# Tuning a minibinder against a bacterial CYTH domain

An arginine on one of the target's strands met the starting binder at four residues, through salt bridges, a hydrogen bond and packing against an aromatic ring. The target was a bacterial CYTH domain-containing protein, and its partner a helical, 64-residue minibinder.

Target sequence: MSKQELKIGEQSKPRFEFRTFGQDFESARFRMARLSVPVPEKVWERHSAEVYILSRTNDINNTKIRDGKMDIKTYVQTVDGLEQWNPLMKGEFPMKREVLEQEVIPAFQVEMQLPDQAEFTLEAFLELVNAHPELQAVDVVKQRFGYMVNNTICEFGYVLINGAKVCTINSESTEVEDIKKTLAYTGLEGVENINYLQAIKRVTGMIRKPLAN

Starting binder: MKSFEEITEDELKELLRWYKKTGSDDPEDLYGFAVFLIVFKNDEDITDSIEKNIKKLIEEVLKE

In silico complex, binder last:
Amino acid sequence: MSKQELKIGEQSKPRFEFRTFGQDFESARFRMARLSVPVPEKVWERHSAEVYILSRTNDINNTKIRDGKMDIKTYVQTVDGLEQWNPLMKGEFPMKREVLEQEVIPAFQVEMQLPDQAEFTLEAFLELVNAHPELQAVDVVKQRFGYMVNNTICEFGYVLINGAKVCTINSESTEVEDIKKTLAYTGLEGVENINYLQAIKRVTGMIRKPLAN
Amino acid sequence: MKSFEEITEDELKELLRWYKKTGSDDPEDLYGFAVFLIVFKNDEDITDSIEKNIKKLIEEVLKE
Repeated sequence: MSKQELKIGEQSKPRFEFRTFGQDFESARFRMARLSVPVPEKVWERHSAEVYILSRTNDINNTKIRDGKMDIKTYVQTVDGLEQWNPLMKGEFPMKREVLEQEVIPAFQVEMQLPDQAEFTLEAFLELVNAHPELQAVDVVKQRFGYMVNNTICEFGYVLINGAKVCTINSESTEVEDIKKTLAYTGLEGVENINYLQAIKRVTGMIRKPLAN
Repeated sequence: MKSFEEITEDELKELLRWYKKTGSDDPEDLYGFAVFLIVFKNDEDITDSIEKNIKKLIEEVLKE
């Protein structure tokens, strides 16, 4: 059973995001830091080790797993090059067969059969993903730094995608115009918007397309 | 702080007290800071119930 179906309008207000990936965003990061409202230094940094579930046919459902908890977000729309992603489901392992069949596997947009078991550990589920010819579980390790710029939530991050190091930078807000101002002030206007799914696909070779720089 | 991965409600309230003292006592600025903390640190969306709780915490902090 779906624990929560979030629809457009269930949040206080829809949130939009610019995000990109590449080899170097230190100049934009410096500008973000200079423009940021001060916060305590230890609040600015976060580390995580996560697993993303990818398929070639799915560009709209972002499935990630951290600390035995699954989070799926779904693409809603793009406005002025900025993407809206809404929560779709959250779950914890061990996970019941019914939840995997009704809420998780449909988000992968592939046909996938589960063995005759009532409940799956994370390890058992990842073995099934890795055995599936259309799916790939990808390790993503993140070191993220946060900034508040023009009332937007900004991030710079060092990200290891299956061990390959890249950088990411983003700005997100309910106010599209505040994001656009932030991109102008940080030198990110005209840079390709690349979400996590696209970045992971490009780094792992599922899509033959370069990152933004 | 004991945990810098995610913040608890008590830690959020303490950071709101810090921001009120060192930055701004404007409720809109405090709200923006709380949203930053929840989105960036906790990877959470701002639902109607989370927004209501943020506003409640801000009111409590401003009364101190």

All structures and outcomes here were computed predictions, and none was measured. At each step a script made two mutations in the current lead, the best binder so far.

1. W18V and I46K changed a tryptophan resting on target P40 and a loop residue whose backbone paired with target S12. Placed in the current lead, they shifted predicted binding very unfavorably. No reliable pose emerged, so the loss could not be traced to either contact.

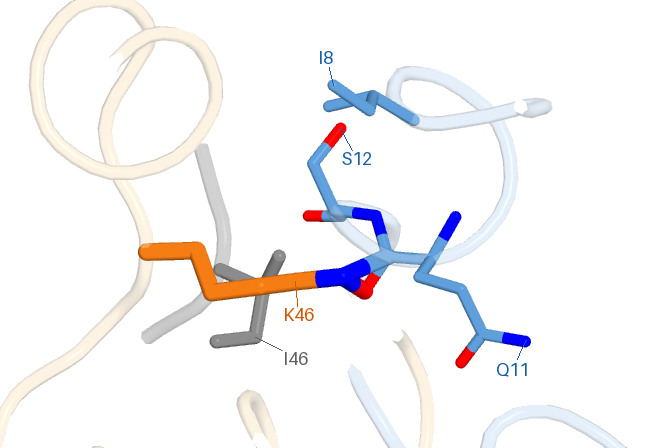
I46K near target I8, Q11 and S12, with the old side chain gray, the new one orange and target residues blue. The close-ups each come from a single predicted structure, whose polar contacts are dashed; a bond that most other predictions lack is treated as absent in the text.

2. F36V and V39L altered helix 2. Binder F36 lay across target V39, G146, Y147, M148 and I153, while binder V39 touched target I153. There was reason to expect much weaker binding. The complex could not be modelled with confidence, possibly because valine was too small to replace the ring.

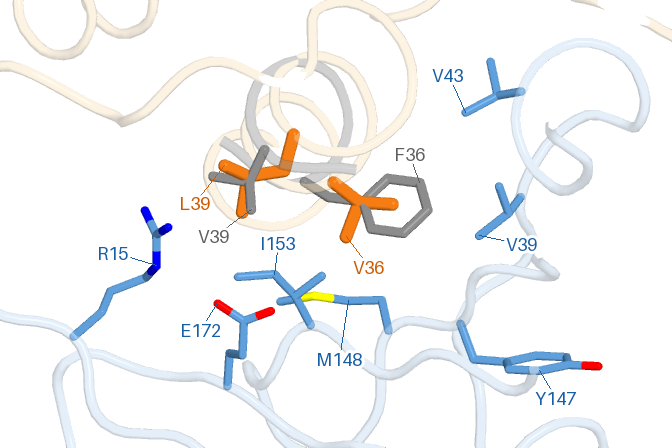
F36V and V39L beside target Y147, M148 and I153.

3. G23Y and A34G replaced residues in helices 1 and 2 that had no lasting target contact. The pair was predicted to favor binding and was carried forward. Y23 packed against target V37 and P38 and hydrogen-bonded to the target V39 backbone, and binder Y19 and F33 also reached P38. G34 stayed out of contact, so tyrosine was the likelier contributor, though it was not tested alone.

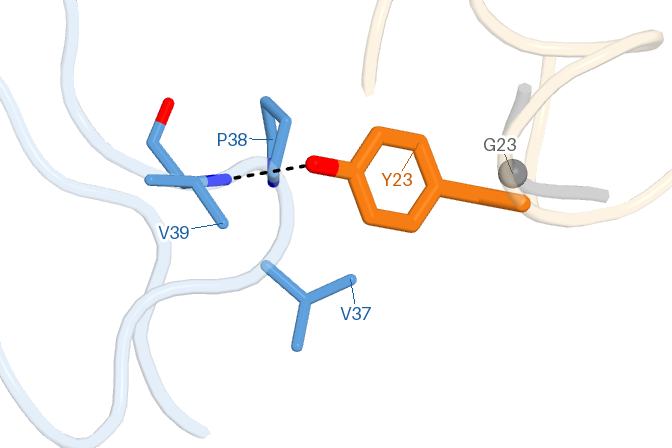
G23Y beside target V37, P38 and V39.

4. N42D and E51L changed residues that only grazed the target, the first at R46 and R66, the second at S12. Basically, they pushed predicted binding far downward. L51 settled on target E10, Q11 and S12, but the binder shifted and its I46 lost the backbone bonds to S12. The new packing may have competed with that pairing.

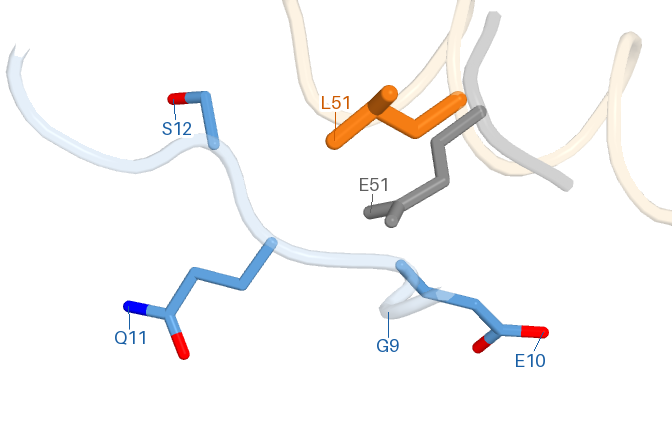
E51L beside target E10, Q11 and S12.

5. K41F and T47N came next. K41 had hydrogen-bonded to target R46 and the V43 backbone, and T47 had touched target E10. The computed binding verdict: much worsened. There was no dependable pose to inspect, but phenylalanine lacks lysine's hydrogen-bonding tip, which may have mattered.

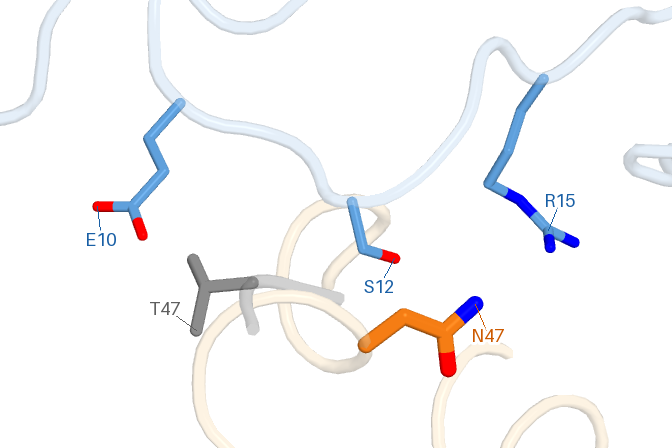
T47N, laid onto the earlier design's pose, near target E10, S12 and R15.

6. S3V and K41Y changed a loop serine with no steady contact and that same lysine beside target V43 and R46. Taken together, they appeared to favor binding in the model, giving a new current lead. Y41 packed against target R46 and added a hydrogen bond to it, while the V3 backbone also bonded to R46. Tyrosine plausibly suited the arginine by offering both a flat face and a polar tip.

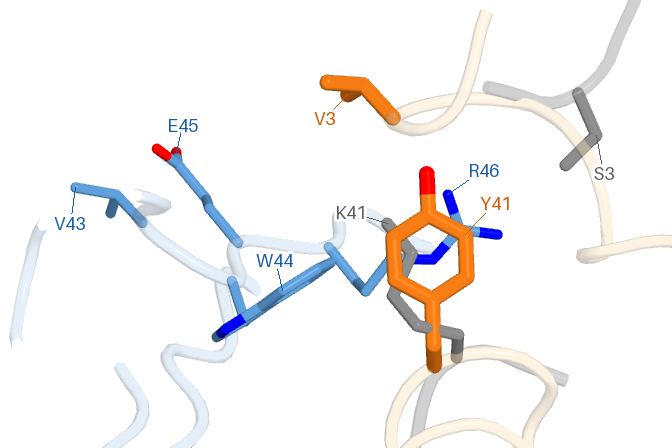
K41Y and S3V around target V43, W44, E45 and R46.

7. D48P and S49E altered helix 3, where D48 touched target S12 and S49 had no regular partner. Placed in the current lead, they left predicted binding about where it was and were not kept. P48 still touched S12 and E49 stayed free, suggesting that this contact did not need an acid.

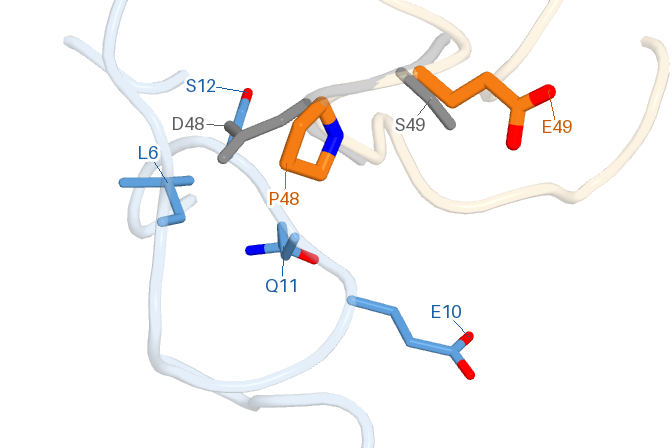
D48P and S49E near target E10, Q11 and S12.

8. F4P and G32L replaced residues that brushed target R46 and M148, respectively. There was reason to expect neither stronger nor weaker binding, so the current lead stood. P4 still skimmed R46, and L32 reached target N151, a contact perhaps too peripheral to matter.

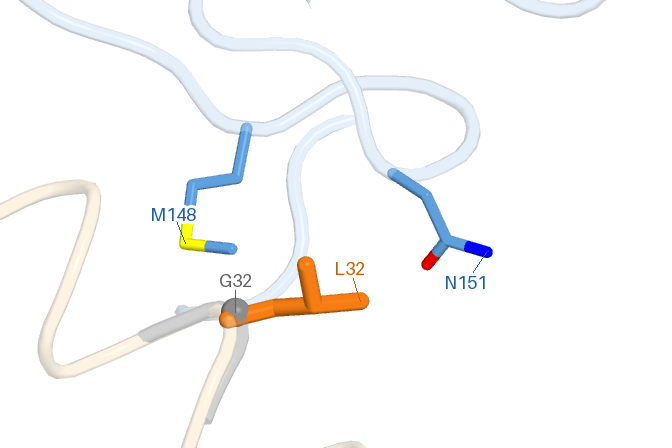
G32L beside target M148 and N151.

9. K2I and D48N changed a lysine whose backbone bonded to target R46 and the aspartate on target S12. Their predicted influence on binding was neutral, and neither was retained. I2 lost its contact, while N48 added hydrogen bonds to target E10. The effects may have cancelled, or both may have been small.

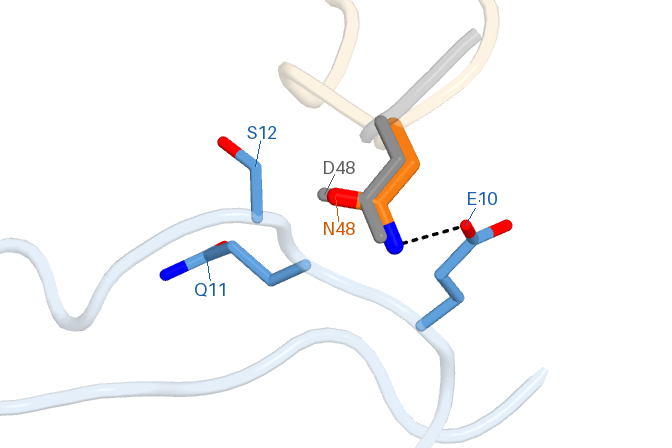
D48N beside target E10, Q11 and S12.

10. T22R and D43E changed a threonine without a steady partner and a loop aspartate salt-bridged to target K64 and R66, close to target E50. They pushed predicted binding downward. R22 gained a salt bridge to target E41, and E43 one to target R144, but binder Y23 lost target V37 and binder Y41 lost a hydrogen bond to target R46. The longer side chains may have unsettled more useful contacts.

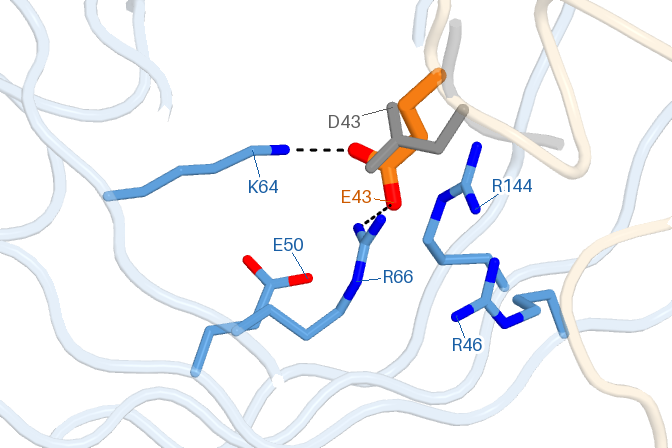
D43E among target E50, K64, R66 and R144.

11. Y23F and D45K altered the tyrosine on target V37, P38 and V39, and an aspartate salt-bridged to target K73 and K90. The predicted binding verdict: much worsened. F23 lost steady contact, and K45 paired with target E172 in place of the two lysines. Losing the hydroxyl, bringing positive charge beside K73, or both could have been responsible.

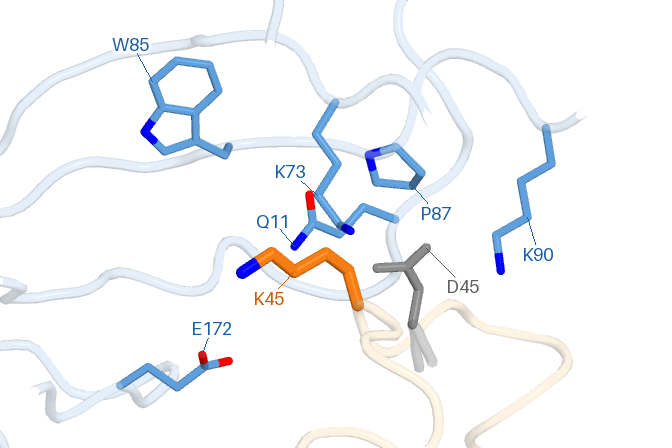
D45K among target K73, W85, P87, K90 and E172.

12. I46S and D48S changed two residues that met target S12, through backbone pairing and packing, respectively. Taken together, they appeared to disfavor binding in the model. The binder moved, S46 only skimmed that target loop, and S48 lost contact. Position 48 had tolerated proline and asparagine, so suspicion fell on the loss of isoleucine, whose bulk may have positioned the backbone.

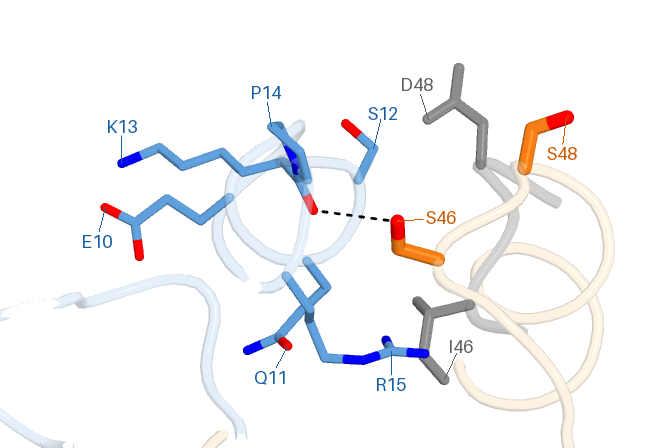
I46S and D48S near target Q11, S12, K13 and R15.

13. K2R and F4N changed two neighbors of target R46, one bonded through its backbone and one in glancing contact. Placed in the current lead, they left predicted binding essentially unchanged and were dropped. R2 merely brushed R46, while N4 bonded to the target H47 backbone, apparently an exchange of little consequence.

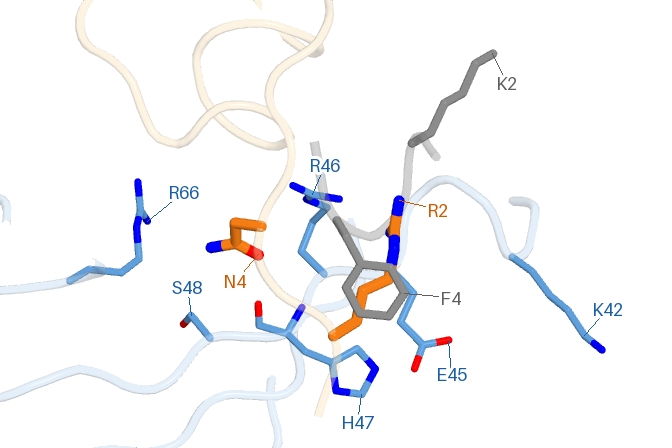
F4N and K2R near target R46 and H47.

14. F33M and F40E replaced two helix 2 rings. F33 had touched target P38, W44 and M148, and F40 had nestled among target W44, R46, R144, F145, G146 and E155. Basically, the pair drove predicted binding far downward. In a shifted pose, M33 kept only P38, while E40 formed salt bridges with both arginines but sat near the like charge of E155. Charge pairing apparently could not repay the lost aromatic packing.

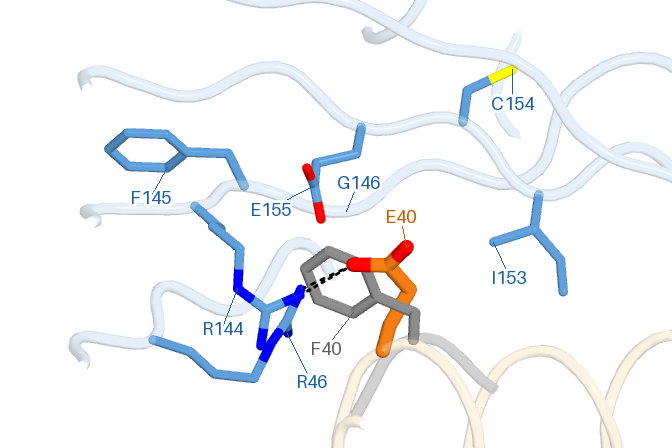
F40E among target R46, R144, I153 and E155.

15. V3S and Y41F changed two residues hydrogen-bonded to target R46. The computed binding verdict: much worsened, with no trustworthy pose. Because serine was restored, this variant differed from the step 3 lead only in having phenylalanine instead of lysine at binder position 41. Along with step 5, that suggested a need for a polar tip there.

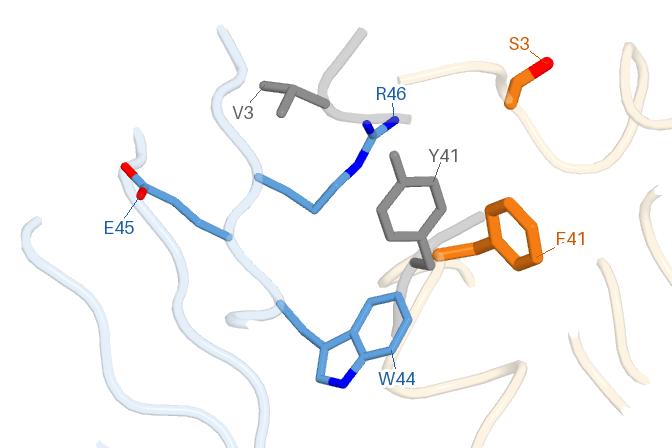
Y41F and V3S, laid onto the earlier design's pose, near target W44, E45 and R46.

16. Y23V and S49D changed the tyrosine on target V37, P38 and V39, and a serine with no steady contact. Together they appeared to disfavor binding in the model. V23 reached only P38, and D49 stayed free. Since position 49 had tolerated an acid in step 7, the lost reach and hydroxyl of tyrosine were the likelier cause.

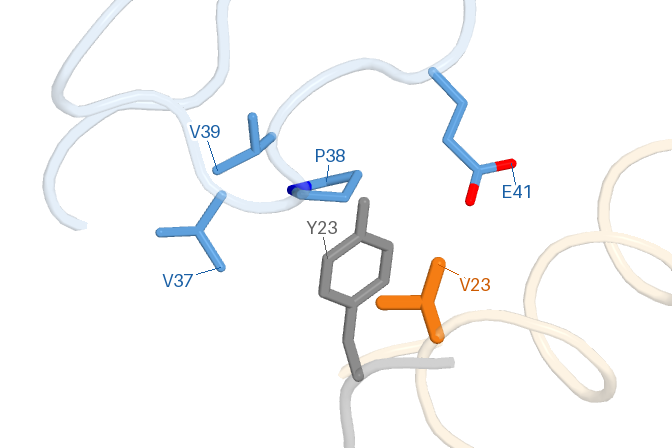
Y23V beside target V37, P38 and V39.

The best design was the lead from step 6, carrying S3V, G23Y, A34G and K41Y. It was predicted to bind far better than the start, with a confidently modelled interface.

Final binder: MKVFEEITEDELKELLRWYKKTYSDDPEDLYGFGVFLIVFYNDEDITDSIEKNIKKLIEEVLKE

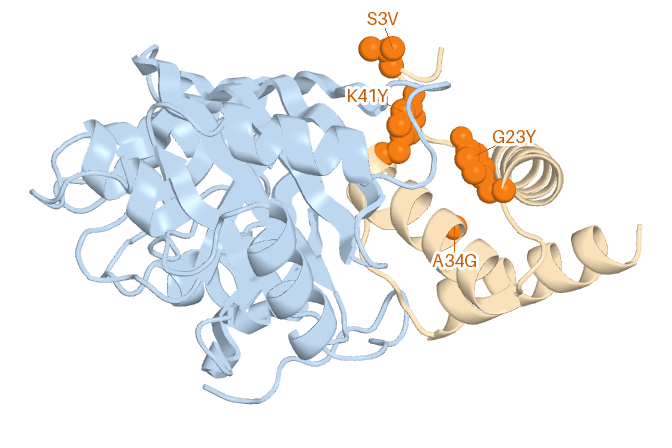
The final complex, with the target pale blue, the binder pale orange and the side chains changed from the start as orange spheres.

The predictions favored an aromatic face on binder helix 2, with F33, F36 and F40 covering the target's strands around W44, G146 and M148. They also favored tyrosines that could both pack and hydrogen-bond: one at binder position 23 for the target's V37 to V39 loop, and one at 41 for target R46. In the following binder loop, they favored keeping D43 for target K64 and R66, D45 for target K73 and K90, and I46 for backbone pairing with target S12. Binder positions 2, 4, 32, 48 and 49 tolerated some change.

Mutations came in pairs, so most individual blame remained an inference. Still, the predictions argued against replacing the binder's interface rings with smaller residues, removing the hydroxyl at 23 or 41, reversing the charge at 45, or adding salt bridges and packing at the expense of established contacts.